Client: The target is the biotin carboxyl carrier protein of acetyl-CoA carboxylase from Leuconostoc: MKLEDINDIVKILNENNLTHISFRNGDSKISISKNNLSNFQSGVNAESETEKQVPTSEYITSPTVGTFYVSSDPESTPFISVGQKVTKSTVVGIVEAMKMMTDVLANKDGLIAEILVSDGESIEYGQKLFRLS

The starting design is an 84-residue minibinder: SPMMRKIFMRYRNLMRALGANQVSLQDARVVIIRDGRELVVEGRSLENAFRGAFQTWLVLFPPESGREEAERELERVLALVRAQ

How does it sit?

Consultant: Every structure and binding effect we discuss is computed rather than measured. The binder grips two regions. Its first strand pairs with the target backbone from K99 to D103, while its first helix lays R5, F8 and M9 around target I94 and M101, and its R12 forms a salt bridge with target D103. Its third strand pairs with target T19 through R24, and its second helix rests against the target's N-terminal helix.

Client: Take V to L at position 40, E to N at 42, N to W at 48 and G to W at 52. Binder V40 and E42 pair with the target strand, N48 hydrogen-bonds to target N16, and G52 grazes target I12, N16 and L18. Does this reduce affinity?

Consultant: Yes, predicted affinity drops sharply. No reliable binding arrangement emerges. Two tryptophans may overcrowd the helix contact, though no single mutation can be blamed.

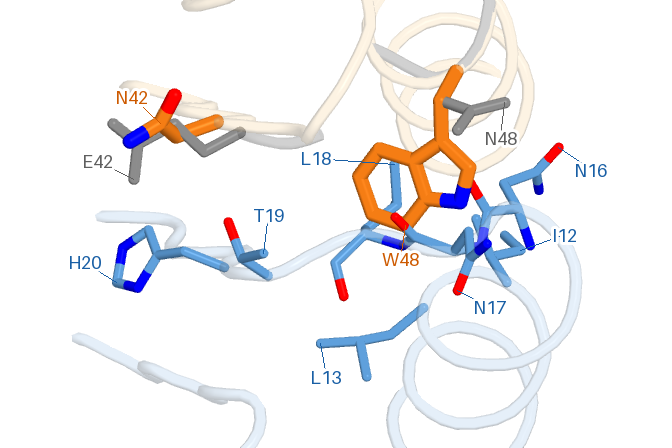
E to N at position 42 and N to W at 48, overlaid on the earlier pose near target N16 to H20, with old side chains gray, new ones orange and target residues blue. These views use one predicted model apiece and draw its polar contacts as dashes; the text follows the consensus of the predictions, so the two can differ.

Client: Back on the starting design, try R to K at position 37, which lies against target F23 and N25, and L to V at 78, off the interface. Is recognition compromised?

Consultant: No, modelled recognition is essentially unaffected. Lysine, also long and positive, keeps both contacts. The starting design stays.

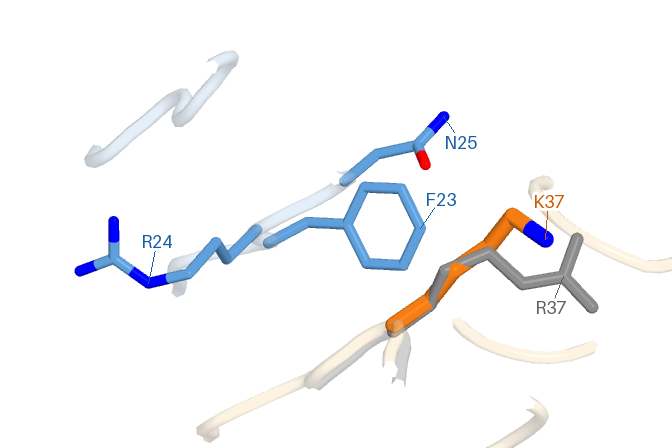
R to K at position 37, beside target F23, R24 and N25.

Client: Binder M9 touches target S72 and I94, while V77 has no steady partner. Do M to S at position 9 and V to I at 77 sacrifice binding strength?

Consultant: No, predicted strength improves, and both carry forward. Serine touches only target S72, and binder V23 loses its hydrogen bonds to target D103. However, binder P2, F8 and R16 gain contacts with target P74, D103 and S89, respectively. A smaller side chain may let the helix settle better.

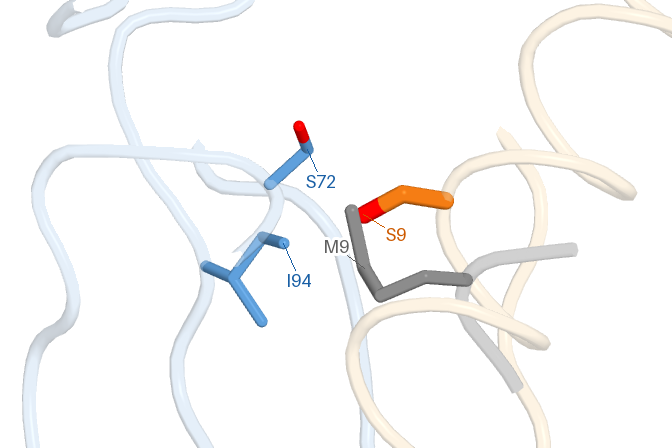
M to S at position 9, beside target S72 and I94.

Client: Next come N to H at position 21, which brushes target L105, and S to P at 65, in a loop off the interface. An upgrade?

Consultant: Yes, a predicted upgrade, making this the best design so far. Histidine still only brushes L105, so contacts don't explain it. Proline might stiffen the loop.

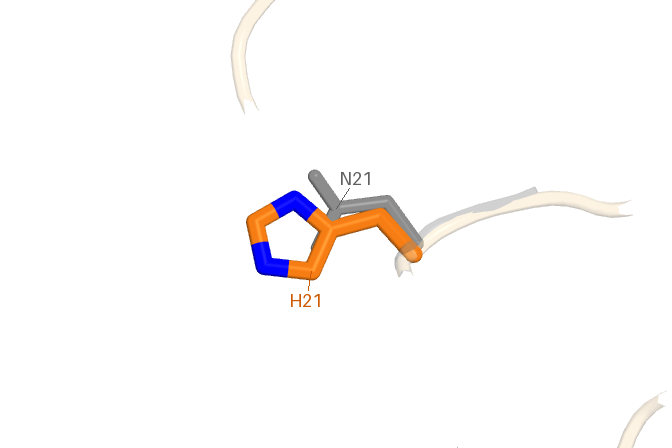
N to H at position 21, with no target residue close enough to draw.

Client: What's the verdict on R to M at position 5 and R to K at 29? Only binder R5 engages the target, at Y69, S72 and M101.

Consultant: Unfavorable: much weaker predicted binding. Methionine trades target M101 for I94. This partly polar patch may prefer arginine's reach and charge, though position 29 could contribute.

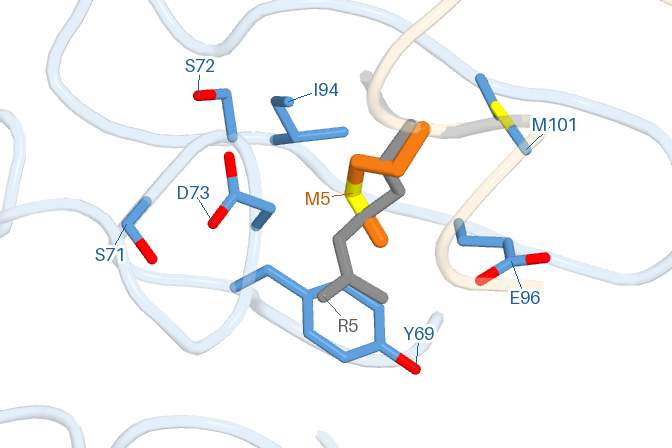
R to M at position 5, among target Y69, S72, I94 and M101.

Client: Binder S9 touches target S72, and H21 skims target L105. Does reverting S to M at position 9 and H to N at 21 reduce affinity?

Consultant: Yes, computed affinity falls steeply. Methionine regains target I94 and the strand bonds to target D103 return, but binder P2, R5 and F8 each lose a contact. The extra bulk may displace the helix.

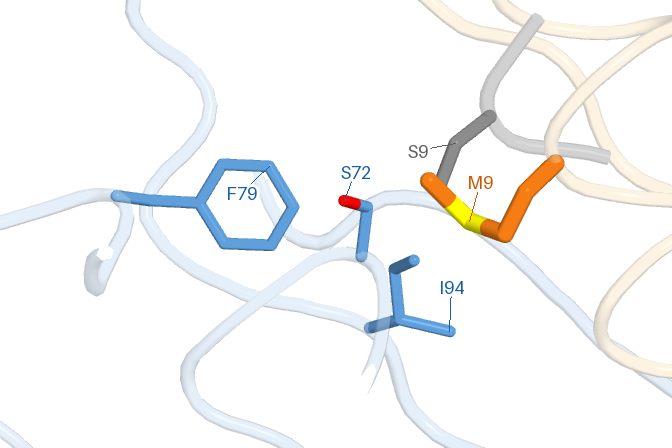
S to M at position 9, near target S72, F79 and I94.

Client: Consider L to D at position 39, which rests on target F23, and Q to V at 55, which touches target I12 and hydrogen-bonds to N16. Is recognition compromised?

Consultant: Yes, predicted recognition suffers. Valine keeps I12 but cannot make that hydrogen bond, and binder R37 loses target F23 and N25. Aspartate still meets F23, probably a poor place for a negative charge.

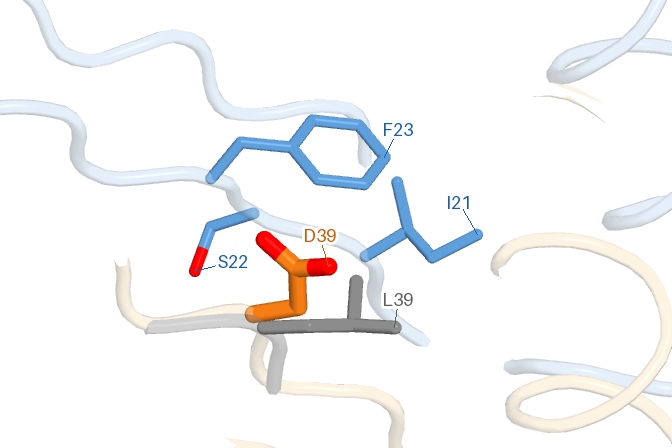
L to D at position 39, beside target I21, S22 and F23.

Client: Now P to A at position 2, S to M at 9, A to P at 17 and R to A at 76. Binder P2 touches target P74, S9 touches target S72, and the others lack steady contacts. Is strength sacrificed?

Consultant: Yes, modelled strength declines. Alanine loses P74. Methionine again reaches target I94, while binder F8 lets go of target D103 and binder R16 of target S89, suggesting a similar helix displacement.

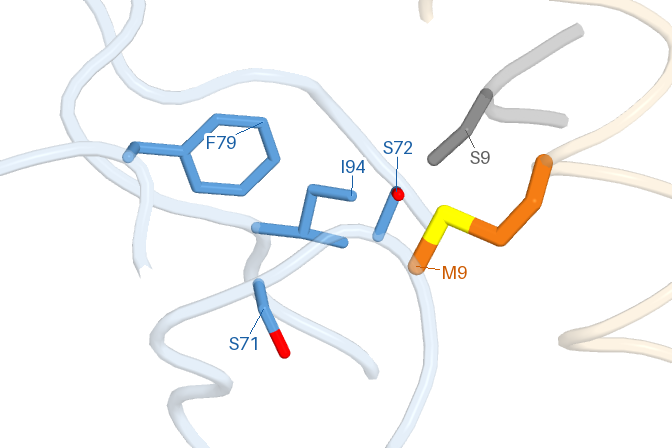
S to M at position 9, near target S71, S72, F79 and I94.

Client: Binder S24 hydrogen-bonds to target T102, and binder L39 covers target F23. Is S to D at position 24, with L to S at 39, an upgrade?

Consultant: No, a large predicted downgrade, with no dependable placement on the target. Both pairing strands change, so adding charge to one and removing hydrophobic cover from the other may loosen both grips.

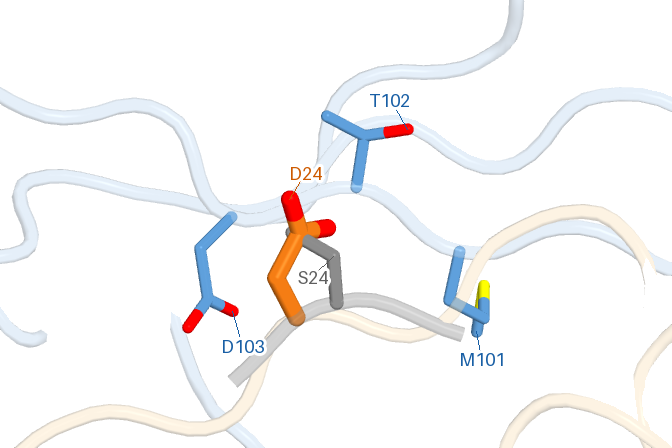
S to D at position 24, near target M101, T102 and D103.

Client: What's the verdict on M to V at position 4 and L to I at 25? Binder M4 grazes target M101, and L25 pairs with that residue's backbone.

Consultant: Unfavorable: weaker binding is expected. That backbone bond disappears, valine makes no steady contact, and binder F8 loses target I94 and T102. Branching near the backbone may fit poorly at either position.

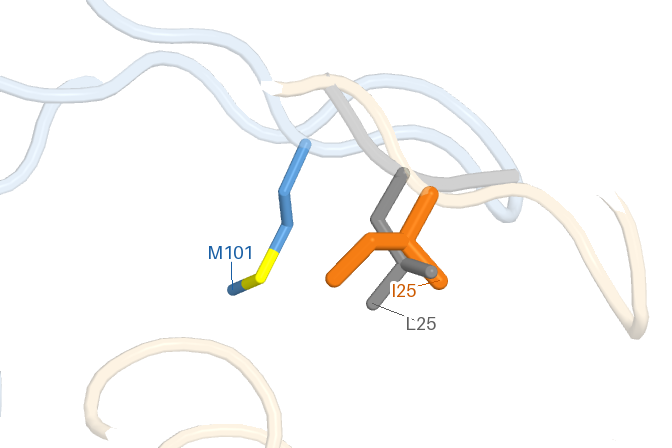
L to I at position 25, beside target M101.

Client: Do P to R at position 2 and S to M at 9 reduce affinity? The old residues touch target P74 and S72, respectively.

Consultant: Yes, affinity seems to decrease in the prediction. Arginine keeps P74 and methionine adds target F79 and I94, but binder F8 again loses target D103. Methionine is the recurring suspect.

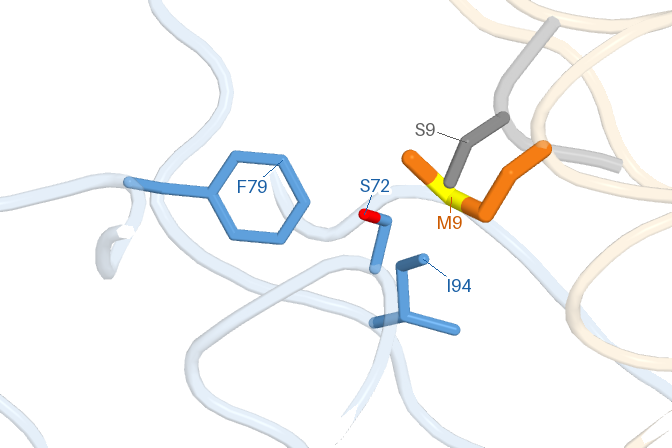
S to M at position 9, with target S72, F79 and I94.

Client: Try P to R at position 2, Y to F at 11, A to P at 17 and S to H at 24. Binder P2 meets target P74, S24 hydrogen-bonds to target T102, and the others have no steady partner. Is recognition compromised?

Consultant: No, predicted recognition improves, and all four join the best design so far. Arginine keeps P74. Histidine gives up the hydrogen bond but lies against target M100 and T102, and binder V23 pairs with target D103 again. The ring may help, though it isn't isolated. Binder R2 and P17 previously appeared alongside M9, which further implicates that methionine.

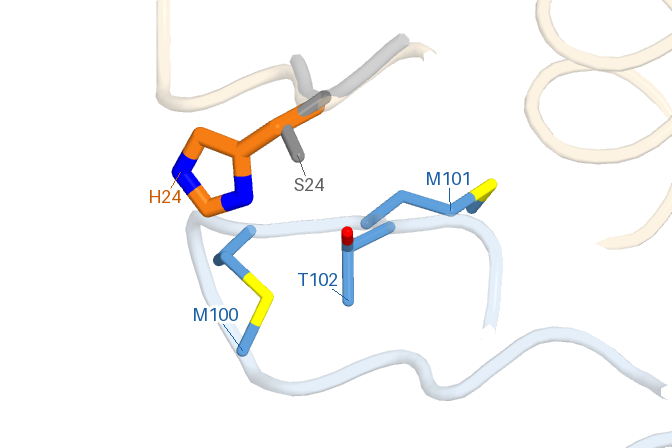
S to H at position 24, beside target M100, M101 and T102.

Client: Next, R to K at position 12, Q to K at 26, E to D at 38 and G to S at 52. On the target, the old residues respectively salt-bridge D103, touch M100, pair with R24 and graze the helix. Is strength sacrificed?

Consultant: Yes, predicted strength falls greatly, and no convincing complex forms. Lysine may poorly replace arginine's broad, flat tip at D103, or serine may crowd the helix.

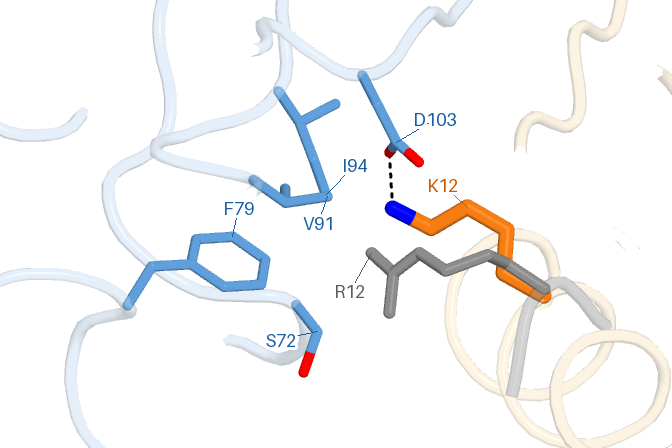
R to K at position 12, near target F79, V91 and D103.

Client: Binder R5 hydrogen-bonds to target S72's backbone, and F8 nestles among target I94, M101, T102 and D103. Are R to K at position 5 and F to L at 8 an upgrade?

Consultant: No, a severe modelled downgrade. Neither replacement holds a contact, the binder shifts, and its R12 salt bridge breaks. Preserving charge and hydrophobicity apparently isn't enough without the shape.

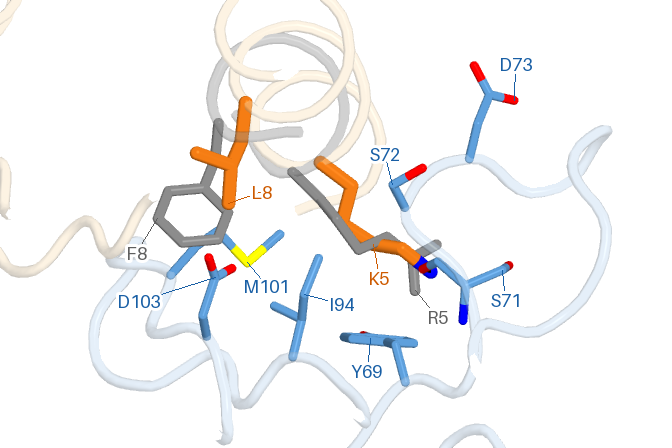
R to K at position 5 and F to L at 8, near target Y69, S72, I94 and M101.

Client: What's the verdict on R to E at position 5, F to I at 8, Q to S at 26 and V to E at 40? Binder R5 and F8 share target I94 and M101, Q26 touches target M100, and V40 pairs with target S22.

Consultant: Unfavorable: far weaker computed binding. The binder moves and the first three positions disengage, plausibly because the first helix loses its anchors. Binder E40 keeps the backbone pairing and adds target H20.

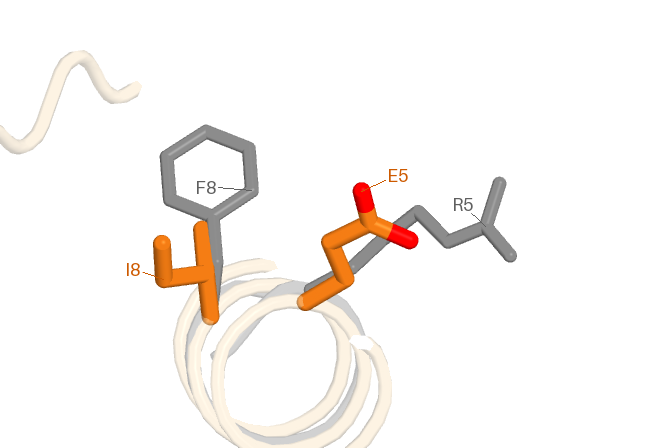
R to E at position 5 and F to I at 8, with the old binder overlaid on the new pose and no target residue near enough to draw.

Client: Do F to N at position 8 and A to M at 49 reduce affinity? Binder F8 occupies the patch around target I94, and A49 skims target L18.

Consultant: Yes, expected affinity decreases greatly. Asparagine retains only target M101, while methionine still just skims L18. Losing the ring from a hydrophobic patch is the likelier cause.

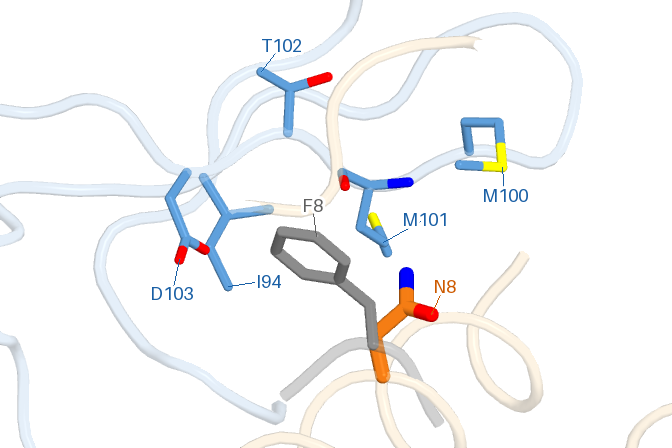
F to N at position 8, among target I94, M101, T102 and D103.

Client: Binder R16 hydrogen-bonds to target S89's backbone, and H21 leans on that same residue. Do R to N at position 16 and H to M at 21 compromise recognition?

Consultant: Yes, predicted recognition is badly compromised. Methionine keeps the S89 contact, but asparagine loses the hydrogen bond, probably because it is too short.

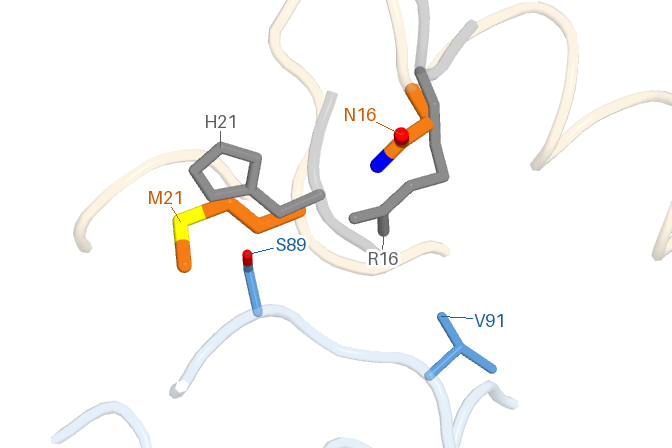
R to N at position 16 and H to M at 21, near target S89 and V91.

Client: Take G to P at position 52, which grazes target I12, N16 and L18, and V to A at 59, which rests on target D5 and D8. Is strength sacrificed?

Consultant: Yes, modelled strength drops heavily. Proline presses against N16 and L18, while alanine loses both aspartates. Proline may distort the binder's helix, and alanine may leave a gap.

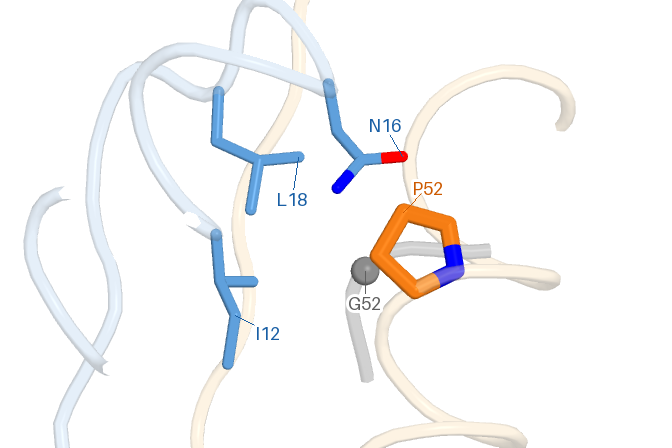
G to P at position 52, beside target I12, N16 and L18.

Client: Which design comes out best overall?

Consultant: The one carrying R2, S9, F11, P17, H21, H24, P65 and I77, predicted to be far better than the start, with a confidently modelled interface: SRMMRKIFSRFRNLMRPLGAHQVHLQDARVVIIRDGRELVVEGRSLENAFRGAFQTWLVLFPPEPGREEAERELERILALVRAQ

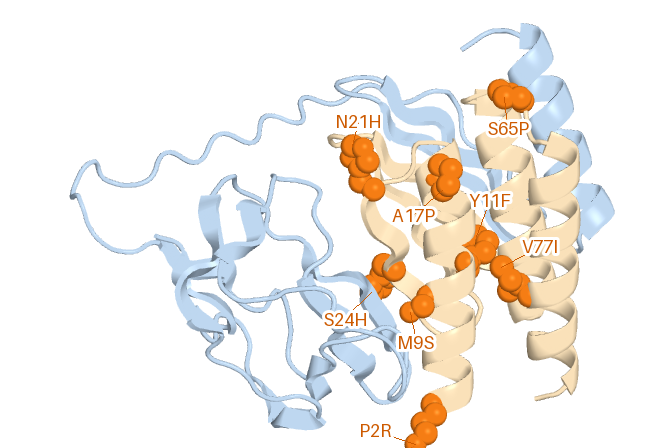
The final complex, with the target pale blue, the binder pale orange and side chains that differ from the start as orange spheres.

Client: What does this target want from a binder?

Consultant: The predictions favor backbone pairing along both target strands, supported by two helices. On the binder's first helix, they favor an aromatic F8 against target I94 and M101, a small residue at 9, and arginines at 5, 12 and 16, reaching target S72, D103 and S89. On the binder's strands, they favor histidines at 21 and 24, leucine at 25 and a hydrophobic L39 over target F23. On its second helix, they favor N48 and Q55 bonding to target N16, tiny G52, and V59 for packing.

Mutations came in groups, so individual preferences remain inferences. The predictions argue against methionine at binder position 9, shortening those arginines, removing the ring at 8, aspartate at 24 or 39, and bulk or proline at 52.